The target is a HypC/HybG/HupF family hydrogenase formation chaperone from Vogesella.

Target sequence: MCMGTPMQVVSPGWFSARCRDRDGSLVDIDTRLLGEVAAGQWLLVFTGAARELLDDTRAAHILAAITALEAALAGHYQPEQHFADLHHREPQLPPHLQALLTPTPPSS

Starting antibody Fv, with the heavy chain (HC) and light chain (LC) each numbered sequentially: VH: QITLKESGPTLVKPTQTLTLTCTFSGFIMNTARISISWIRQPPGKALEWLAVITGYDSKANNPSLKSRLTVTKDTSKNQVVLTMTNMDPVDTATYYCARFDEFIGFDYWGQGTLVTVSS VL: DIQMTQSPSSLSTSVGDRVTITCRASQGVDEYLAWYQQKPGKAPKLLIYEADTLQSGVASRFSGSGSGTDFTFTISSLQPEDVATYFCQQSYKKHLTFGQGTKLEIK

Modelled complex:
Amino acid sequence: MCMGTPMQVVSPGWFSARCRDRDGSLVDIDTRLLGEVAAGQWLLVFTGAARELLDDTRAAHILAAITALEAALAGHYQPEQHFADLHHREPQLPPHLQALLTPTPPSS
Amino acid sequence: QITLKESGPTLVKPTQTLTLTCTFSGFIMNTARISISWIRQPPGKALEWLAVITGYDSKANNPSLKSRLTVTKDTSKNQVVLTMTNMDPVDTATYYCARFDEFIGFDYWGQGTLVTVSS
Amino acid sequence: DIQMTQSPSSLSTSVGDRVTITCRASQGVDEYLAWYQQKPGKAPKLLIYEADTLQSGVASRFSGSGSGTDFTFTISSLQPEDVATYFCQQSYKKHLTFGQGTKLEIK
Repeated sequence: MCMGTPMQVVSPGWFSARCRDRDGSLVDIDTRLLGEVAAGQWLLVFTGAARELLDDTRAAHILAAITALEAALAGHYQPEQHFADLHHREPQLPPHLQALLTPTPPSS
Repeated sequence: QITLKESGPTLVKPTQTLTLTCTFSGFIMNTARISISWIRQPPGKALEWLAVITGYDSKANNPSLKSRLTVTKDTSKNQVVLTMTNMDPVDTATYYCARFDEFIGFDYWGQGTLVTVSS
Repeated sequence: DIQMTQSPSSLSTSVGDRVTITCRASQGVDEYLAWYQQKPGKAPKLLIYEADTLQSGVASRFSGSGSGTDFTFTISSLQPEDVATYFCQQSYKKHLTFGQGTKLEIK
């Protein structure tokens, strides 16, 4: 998997952090690669381990892209609808995520 | 069914090196959240944390003792080893190993072993 | 170092009485505070973690409260088996520190 999931730190530990996943559940994330993390920080999580700190804008962008991908796989993809908030801040789905969708997005 | 047990010498002479082994069962150290610490308690006195080690290479020592302490592990034997150099009579204490959960605390403890440092 | 100071150092009271022990940290530790019970010759036993959460298998007469620097441990109705020394412990920083303990006796 080449894309991780943004999660927000709720409780930092020494070598781990309790983070909130997209579904609202709390999960324990290995933070050894990042060193010190703080409550409220966004982490890019891959297979239970934090790989990168994210600012709020990048976290929101990645979350919106994941939601759009999930909608496309379920047959409900509508780019303007799913990226309305991100379009306000970031204009478009990154090219590599566009490539993960169906081969020919409908011309609206 | 989670157990920890300390083993090693009960009498050590001043200046000698103490080596204690913690043998644990009922869990594996495969997350960063779960670790093993060494903690000591001089007779009638407060507990003093000594060191922590995870199943990976992550570890930390009490800053006031850091040059005297080495903590290592052998995950194939479910063992954690504490080495403490230059023992002194003030180091006489009961030594515990305990499982540390970063978001709970020390939820499982060994029975402890009394180490007396005397000539 | 974060110094943990307990009050009182010892306490003698009657079965059925409410017991209150306080713990003060020299700097803020958020909710990263645990309470332990230790009987003579035994290892400590975890009672309360995250300041106010009861550990599994621990009697409901035990409780904790507080955040930041000031914490309280309470036994709602003292039982004979509660004779022990009680410790607080912070895990906010890696140099874990314990309170000096409060010795609880029955009068």

All structures and binding effects described here are computed, and none has been measured.

The first design makes the change LC E31K in CDR-L1, where the glutamate has no steady contact with the target. The predicted affinity of this variant, set against the starting design, comes out ahead. The lysine finds no steady partner either, so contacts do not explain the gain, although a longer-range effect of the reversed charge is possible. LC E31K is carried forward in the running best.

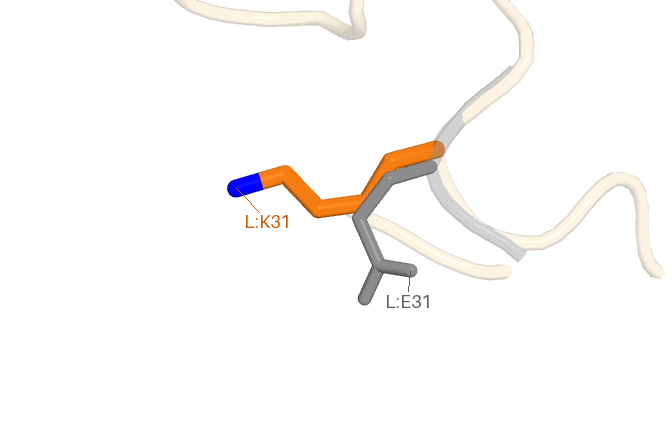
LC E31K, with the old side chain in gray and the new one in orange; target residues, blue in close-ups, are too distant to appear here. In every panel, a dashed line is a polar contact in that particular model; the text follows the consensus of the predictions, so the two can differ.

HC S58W puts a large indole in CDR-H2, in place of a serine that rests against target F15. This change is expected to lower affinity for the target sharply. The model cannot place the variant with confidence, so there are no new contacts to read. The space beside target F15 may be too small for tryptophan.

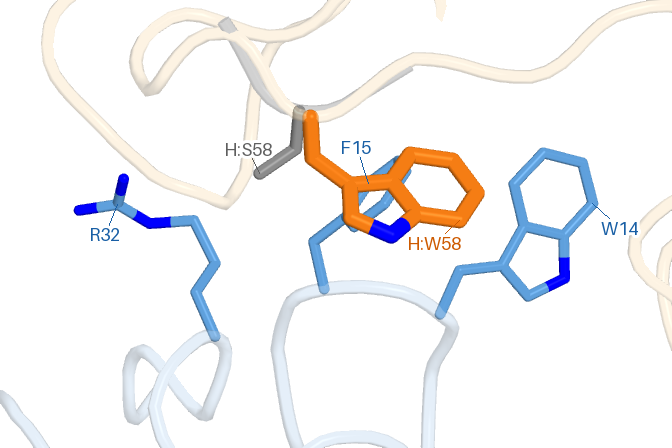
HC S58W laid onto the earlier design's pose, with target W14, F15 and R32.

HC Y56F removes the hydroxyl from a CDR-H2 tyrosine that lies against target R32. For this variant, the modelled interface binds about as well as before. Phenylalanine keeps the contact with target R32, which suggests that the hydroxyl adds little. The running best keeps its tyrosine.

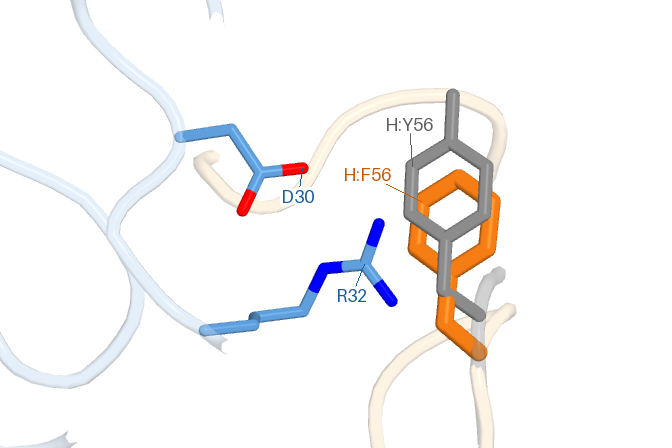
HC Y56F beside target D30 and R32.

LC K93I swaps a CDR-L3 lysine, which only grazes target W14, for a branched hydrophobic residue. With this change, predicted binding weakens. Isoleucine makes no more of target W14 than lysine does, and contacts disappear elsewhere: HC F103 leaves target P12, LC Y32 loses its hydrogen bond to the backbone of that proline, and LC E50 loses its salt bridge to target R18. The cost may come from a shift in how the antibody sits.

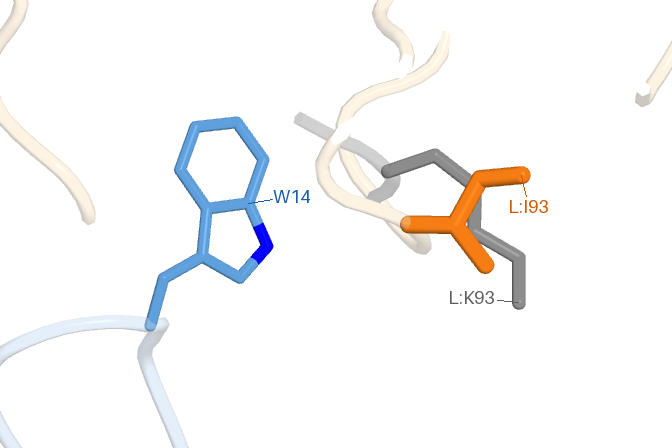
LC K93I near target W14.

HC F103W enlarges a CDR-H3 ring that lies across target S11, P12, G13, A17 and R18. Set against the running best, the variant's computed affinity comes out behind. No reliable pose emerges. One possibility is that this patch, where two strand segments lead into a loop, fits a single ring more closely than a fused pair.

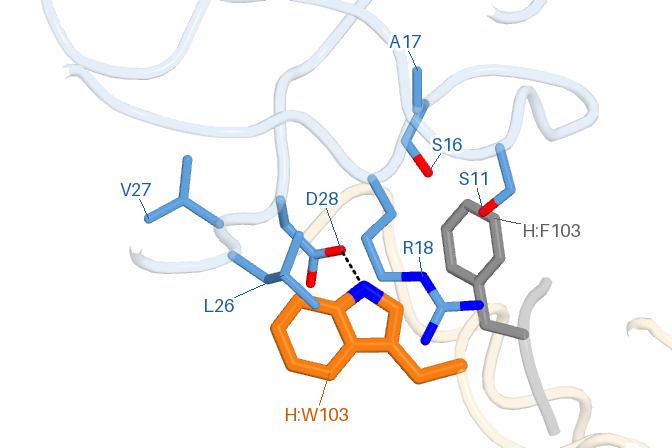
HC F103W among target S11, S16, A17, R18, L26, V27 and D28.

HC F103A cuts the same phenylalanine back to a methyl group, removing the ring that reaches from target S11 to R18. The change is expected to reduce affinity by a wide margin. The bound arrangement is again uncertain, but alanine probably leaves most of the patch uncovered. Phenylalanine stays.

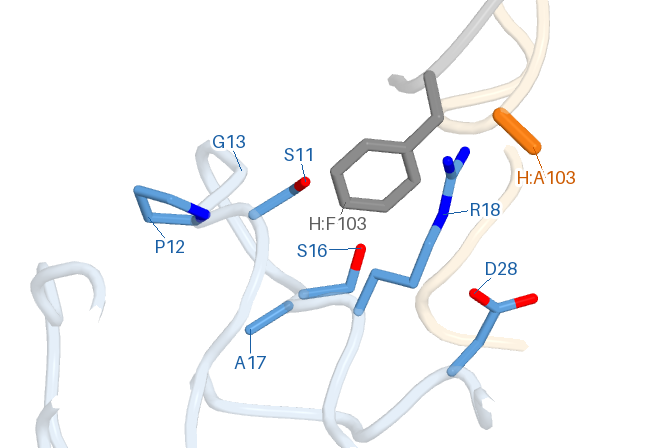
HC F103A laid onto the earlier design's pose, with target S11, P12, G13, S16, A17, R18 and D28.

LC L96A shortens a CDR-L3 leucine that sits against target W14. For this variant, the interface is predicted to bind far better. Alanine still touches target W14, and now HC W49 in the framework and LC S91 also close against it. LC K93 reaches target E36, while the salt bridge from LC E50 to target R18 drops out. The likely reason for the gain is that the smaller residue lets the target's indole settle more fully between the two chains. LC L96A joins the running best.

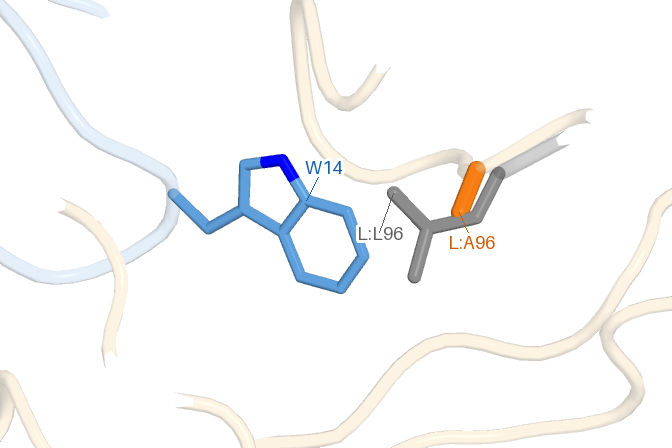
LC L96A next to target W14.

LC S91T adds a methyl group to a CDR-L3 serine that both leans on target W14 and makes a backbone hydrogen bond to it. With this change, modelled binding weakens greatly. Threonine hardly reaches target W14, HC F103 loses target G13, and the hydrogen bond from LC Y32 to the target P12 backbone is gone. A branched side chain seems to crowd the tryptophan's site and displace the surrounding loop.

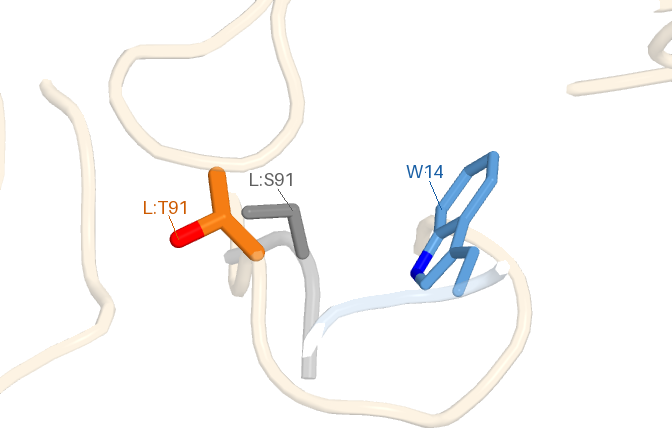
LC S91T with target W14.

HC S58D places a carboxylate at the CDR-H2 serine, which in the current running best touches target F15 and R32. The predicted affinity comes out about even. Aspartate keeps both contacts and adds a salt bridge to target R32. The cost of taking water away from the two charges may cancel what their pairing offers, and the change is not kept.

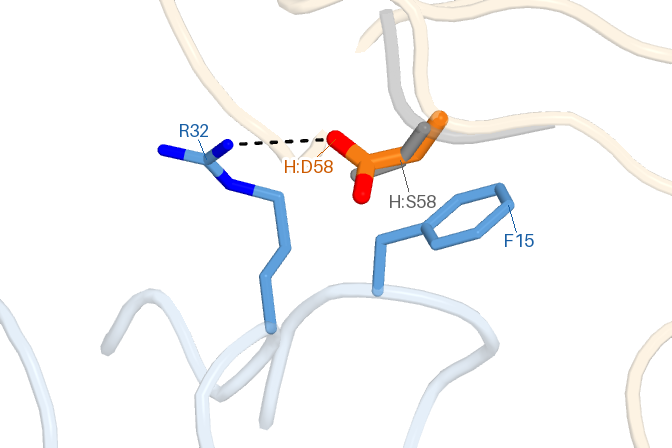
HC S58D alongside target F15 and R32.

HC A32P introduces a proline into CDR-H1, where alanine contacts target F15 and D30. This is expected to leave affinity essentially intact. Proline holds both contacts and also meets target R32. The loop apparently tolerates the constrained backbone but gains little from the extra contact, so alanine remains.

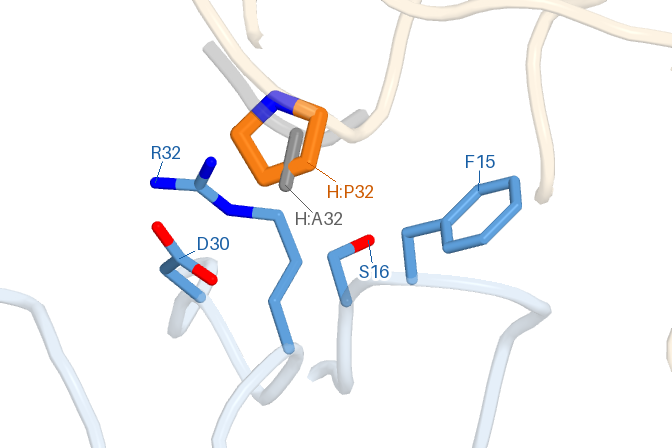
HC A32P with target F15, S16, D30 and R32.

HC R33S replaces a CDR-H1 arginine that forms a salt bridge with target D28 but also lies near the like charge of target R18. For this variant, the computed interface binds much as before. Serine touches target D28 and hydrogen bonds to it, HC F103 also reaches that aspartate, and HC E102 loses its packing against target F15. Giving up an attraction and a repulsion together may amount to an even trade. The arginine is retained.

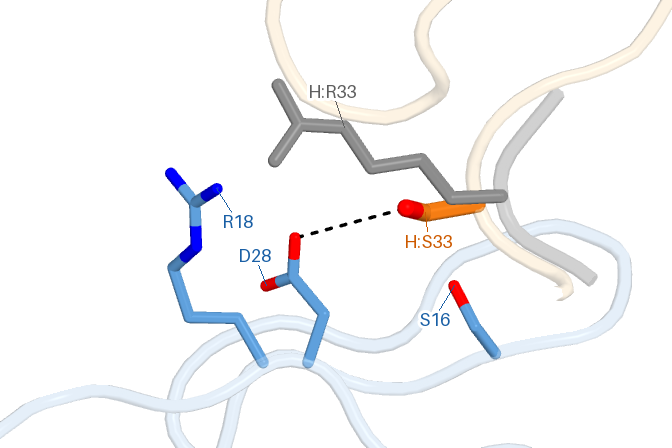
HC R33S near target S16, R18 and D28.

HC T54N exchanges a CDR-H2 threonine resting on target F15 for asparagine. With this change, predicted binding improves. Asparagine only brushes target F15, and HC A32 loses its contact with that ring, so the contacts do not account for the gain. Relief of crowding or a more favorable loop shape is possible. HC T54N is carried forward with the two LC changes.

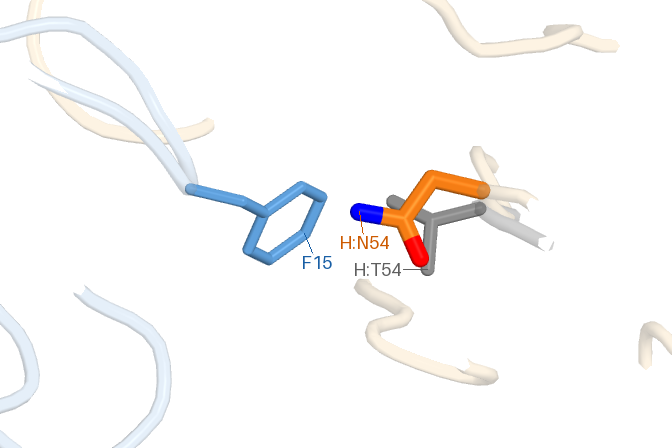
HC T54N beside target F15.

HC F103D puts a short acidic side chain in place of the ring covering target S11, P12, G13, A17 and R18. Set against the running best, its modelled affinity falls behind. Aspartate contacts only target R18, forming a salt bridge but sitting close to the negative charge of target D28. Elsewhere, HC N54 meets target F15 and LC Y32 hydrogen bonds to target S11. These additions apparently cannot replace the broad packing of the ring.

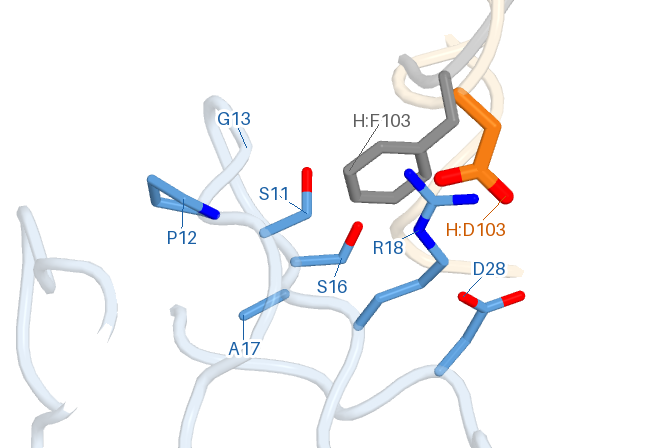
HC F103D among target S11, P12, G13, S16, A17, R18 and D28.

HC Y56V trades the aromatic ring against target R32 for a small branched side chain. The change is expected to leave affinity about where it is. Valine still touches target R32 and adds a backbone hydrogen bond to it, while HC F103 slips off target P12. Together with HC Y56F, this suggests that the position needs neither the hydroxyl nor the ring. The running best is unchanged.

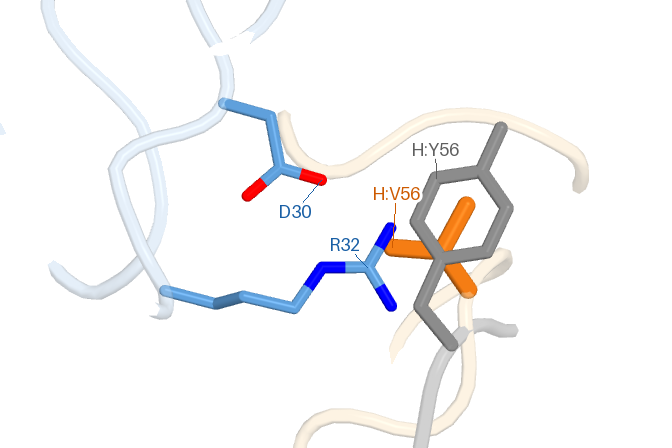
HC Y56V with target D30 and R32.

HC F103E sets a longer acidic side chain where phenylalanine spans the patch from target S11 to R18. For this variant, the interface is predicted to bind far worse. Glutamate lies against target R18 without forming a salt bridge, and its charge is close to target D28. HC N54 gains contact with target F15, but LC Y32 loses its hydrogen bond to the target P12 backbone. Lost packing and uncompensated repulsion probably act together.

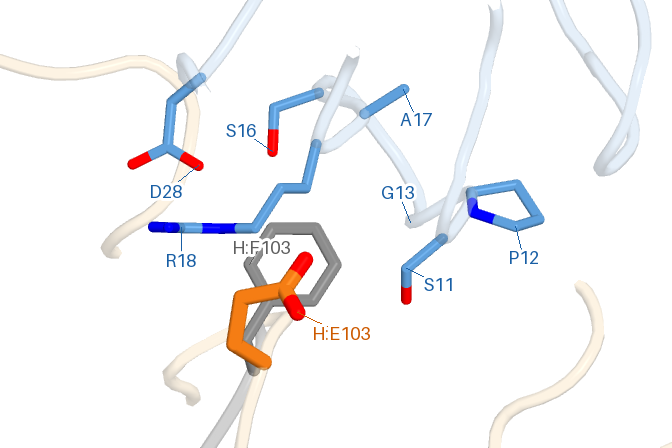
HC F103E shown with target S11, P12, G13, S16, A17, R18 and D28.

HC S58Q lengthens the CDR-H2 serine, whose contact at this stage is target F15. With this change, computed binding weakens. Glutamine touches target F15 and R32, and HC A32 regains target F15, so the loss comes despite added contact. Since aspartate is tolerated here and tryptophan fares much worse, size is a plausible limit.

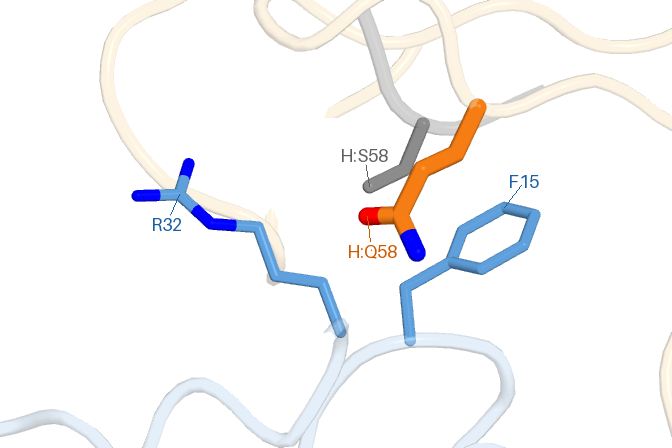
HC S58Q next to target F15 and R32.

LC K94W replaces a CDR-L3 lysine that lies along target W14 and F15. This change is expected to lower affinity substantially. The variant has no dependable pose, which leaves the cause open. A flexible lysine may follow the two target rings in a way that a rigid indole cannot.

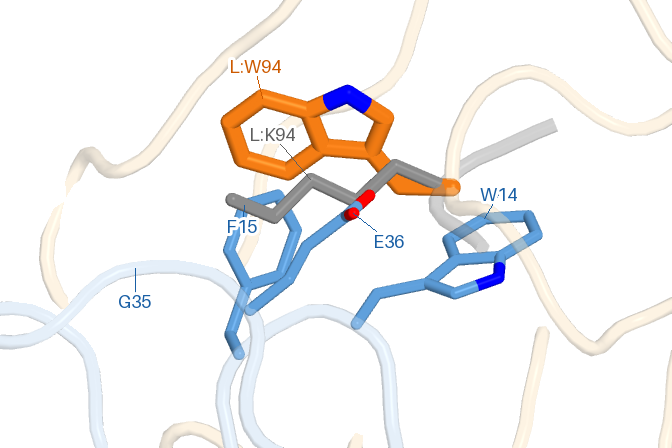
LC K94W near target W14, F15, G35 and E36.

HC K59H alters a CDR-H2 lysine that makes only glancing contact with target F15. For this variant, the modelled interface binds about the same. Histidine stays just as marginal, as might be expected at the edge of the site, and the change is not kept.

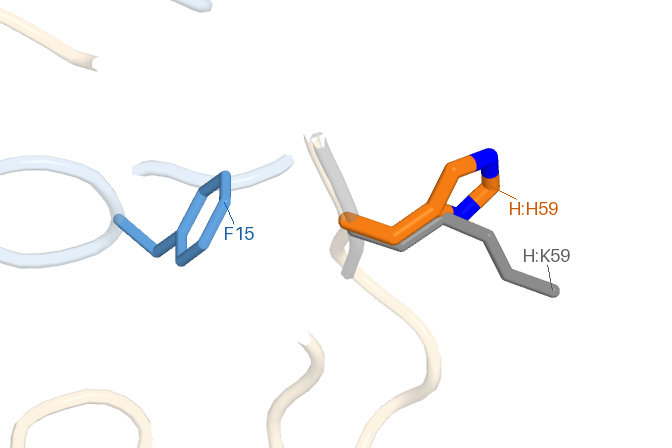
HC K59H with target F15.

The best design overall combines LC E31K, LC L96A and HC T54N. It is predicted to bind far better than the starting design, and its interface is modelled with confidence.

Final sequence: VH: QITLKESGPTLVKPTQTLTLTCTFSGFIMNTARISISWIRQPPGKALEWLAVINGYDSKANNPSLKSRLTVTKDTSKNQVVLTMTNMDPVDTATYYCARFDEFIGFDYWGQGTLVTVSS VL: DIQMTQSPSSLSTSVGDRVTITCRASQGVDKYLAWYQQKPGKAPKLLIYEADTLQSGVASRFSGSGSGTDFTFTISSLQPEDVATYFCQQSYKKHATFGQGTKLEIK

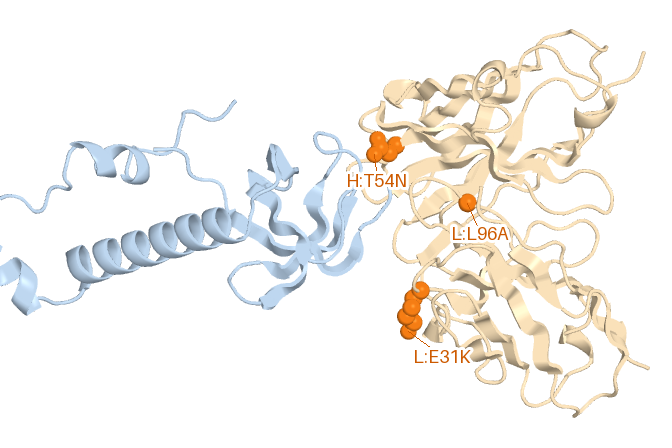
The whole final complex, with the target in pale blue, the binder in pale orange and the side chains that differ from the start as orange spheres.

The predictions favor a binder that encloses target W14 and F15 while leaving them room. Target W14 sits among HC W49, V52, F100 and E102 and LC S91, K94 and A96. Small residues are preferred at two of these positions, alanine over leucine at LC 96 and serine over threonine at LC 91, and lysine is preferred to tryptophan at LC 94. Near target F15, the models favor a short side chain at HC 58 and asparagine over threonine at HC 54. Lysine is also the better of the residues compared at LC 31 and LC 93, though direct contacts explain little of either preference.

On the neighboring patch, HC 103 does best as phenylalanine, ahead of larger, smaller and acidic replacements. Polar contacts complete the final model, although the binder residues making them are not varied here: HC E102 hydrogen bonds to the backbone of target W14, F15 and S16, LC Y32 hydrogen bonds to the backbone of target P12, and LC E50 again pairs with target R18. HC 32, 33, 56 and 59 accept the alternatives tried with little predicted effect. The predictions argue against adding bulk around the two target rings, and against giving up broad aromatic packing for a charge pair.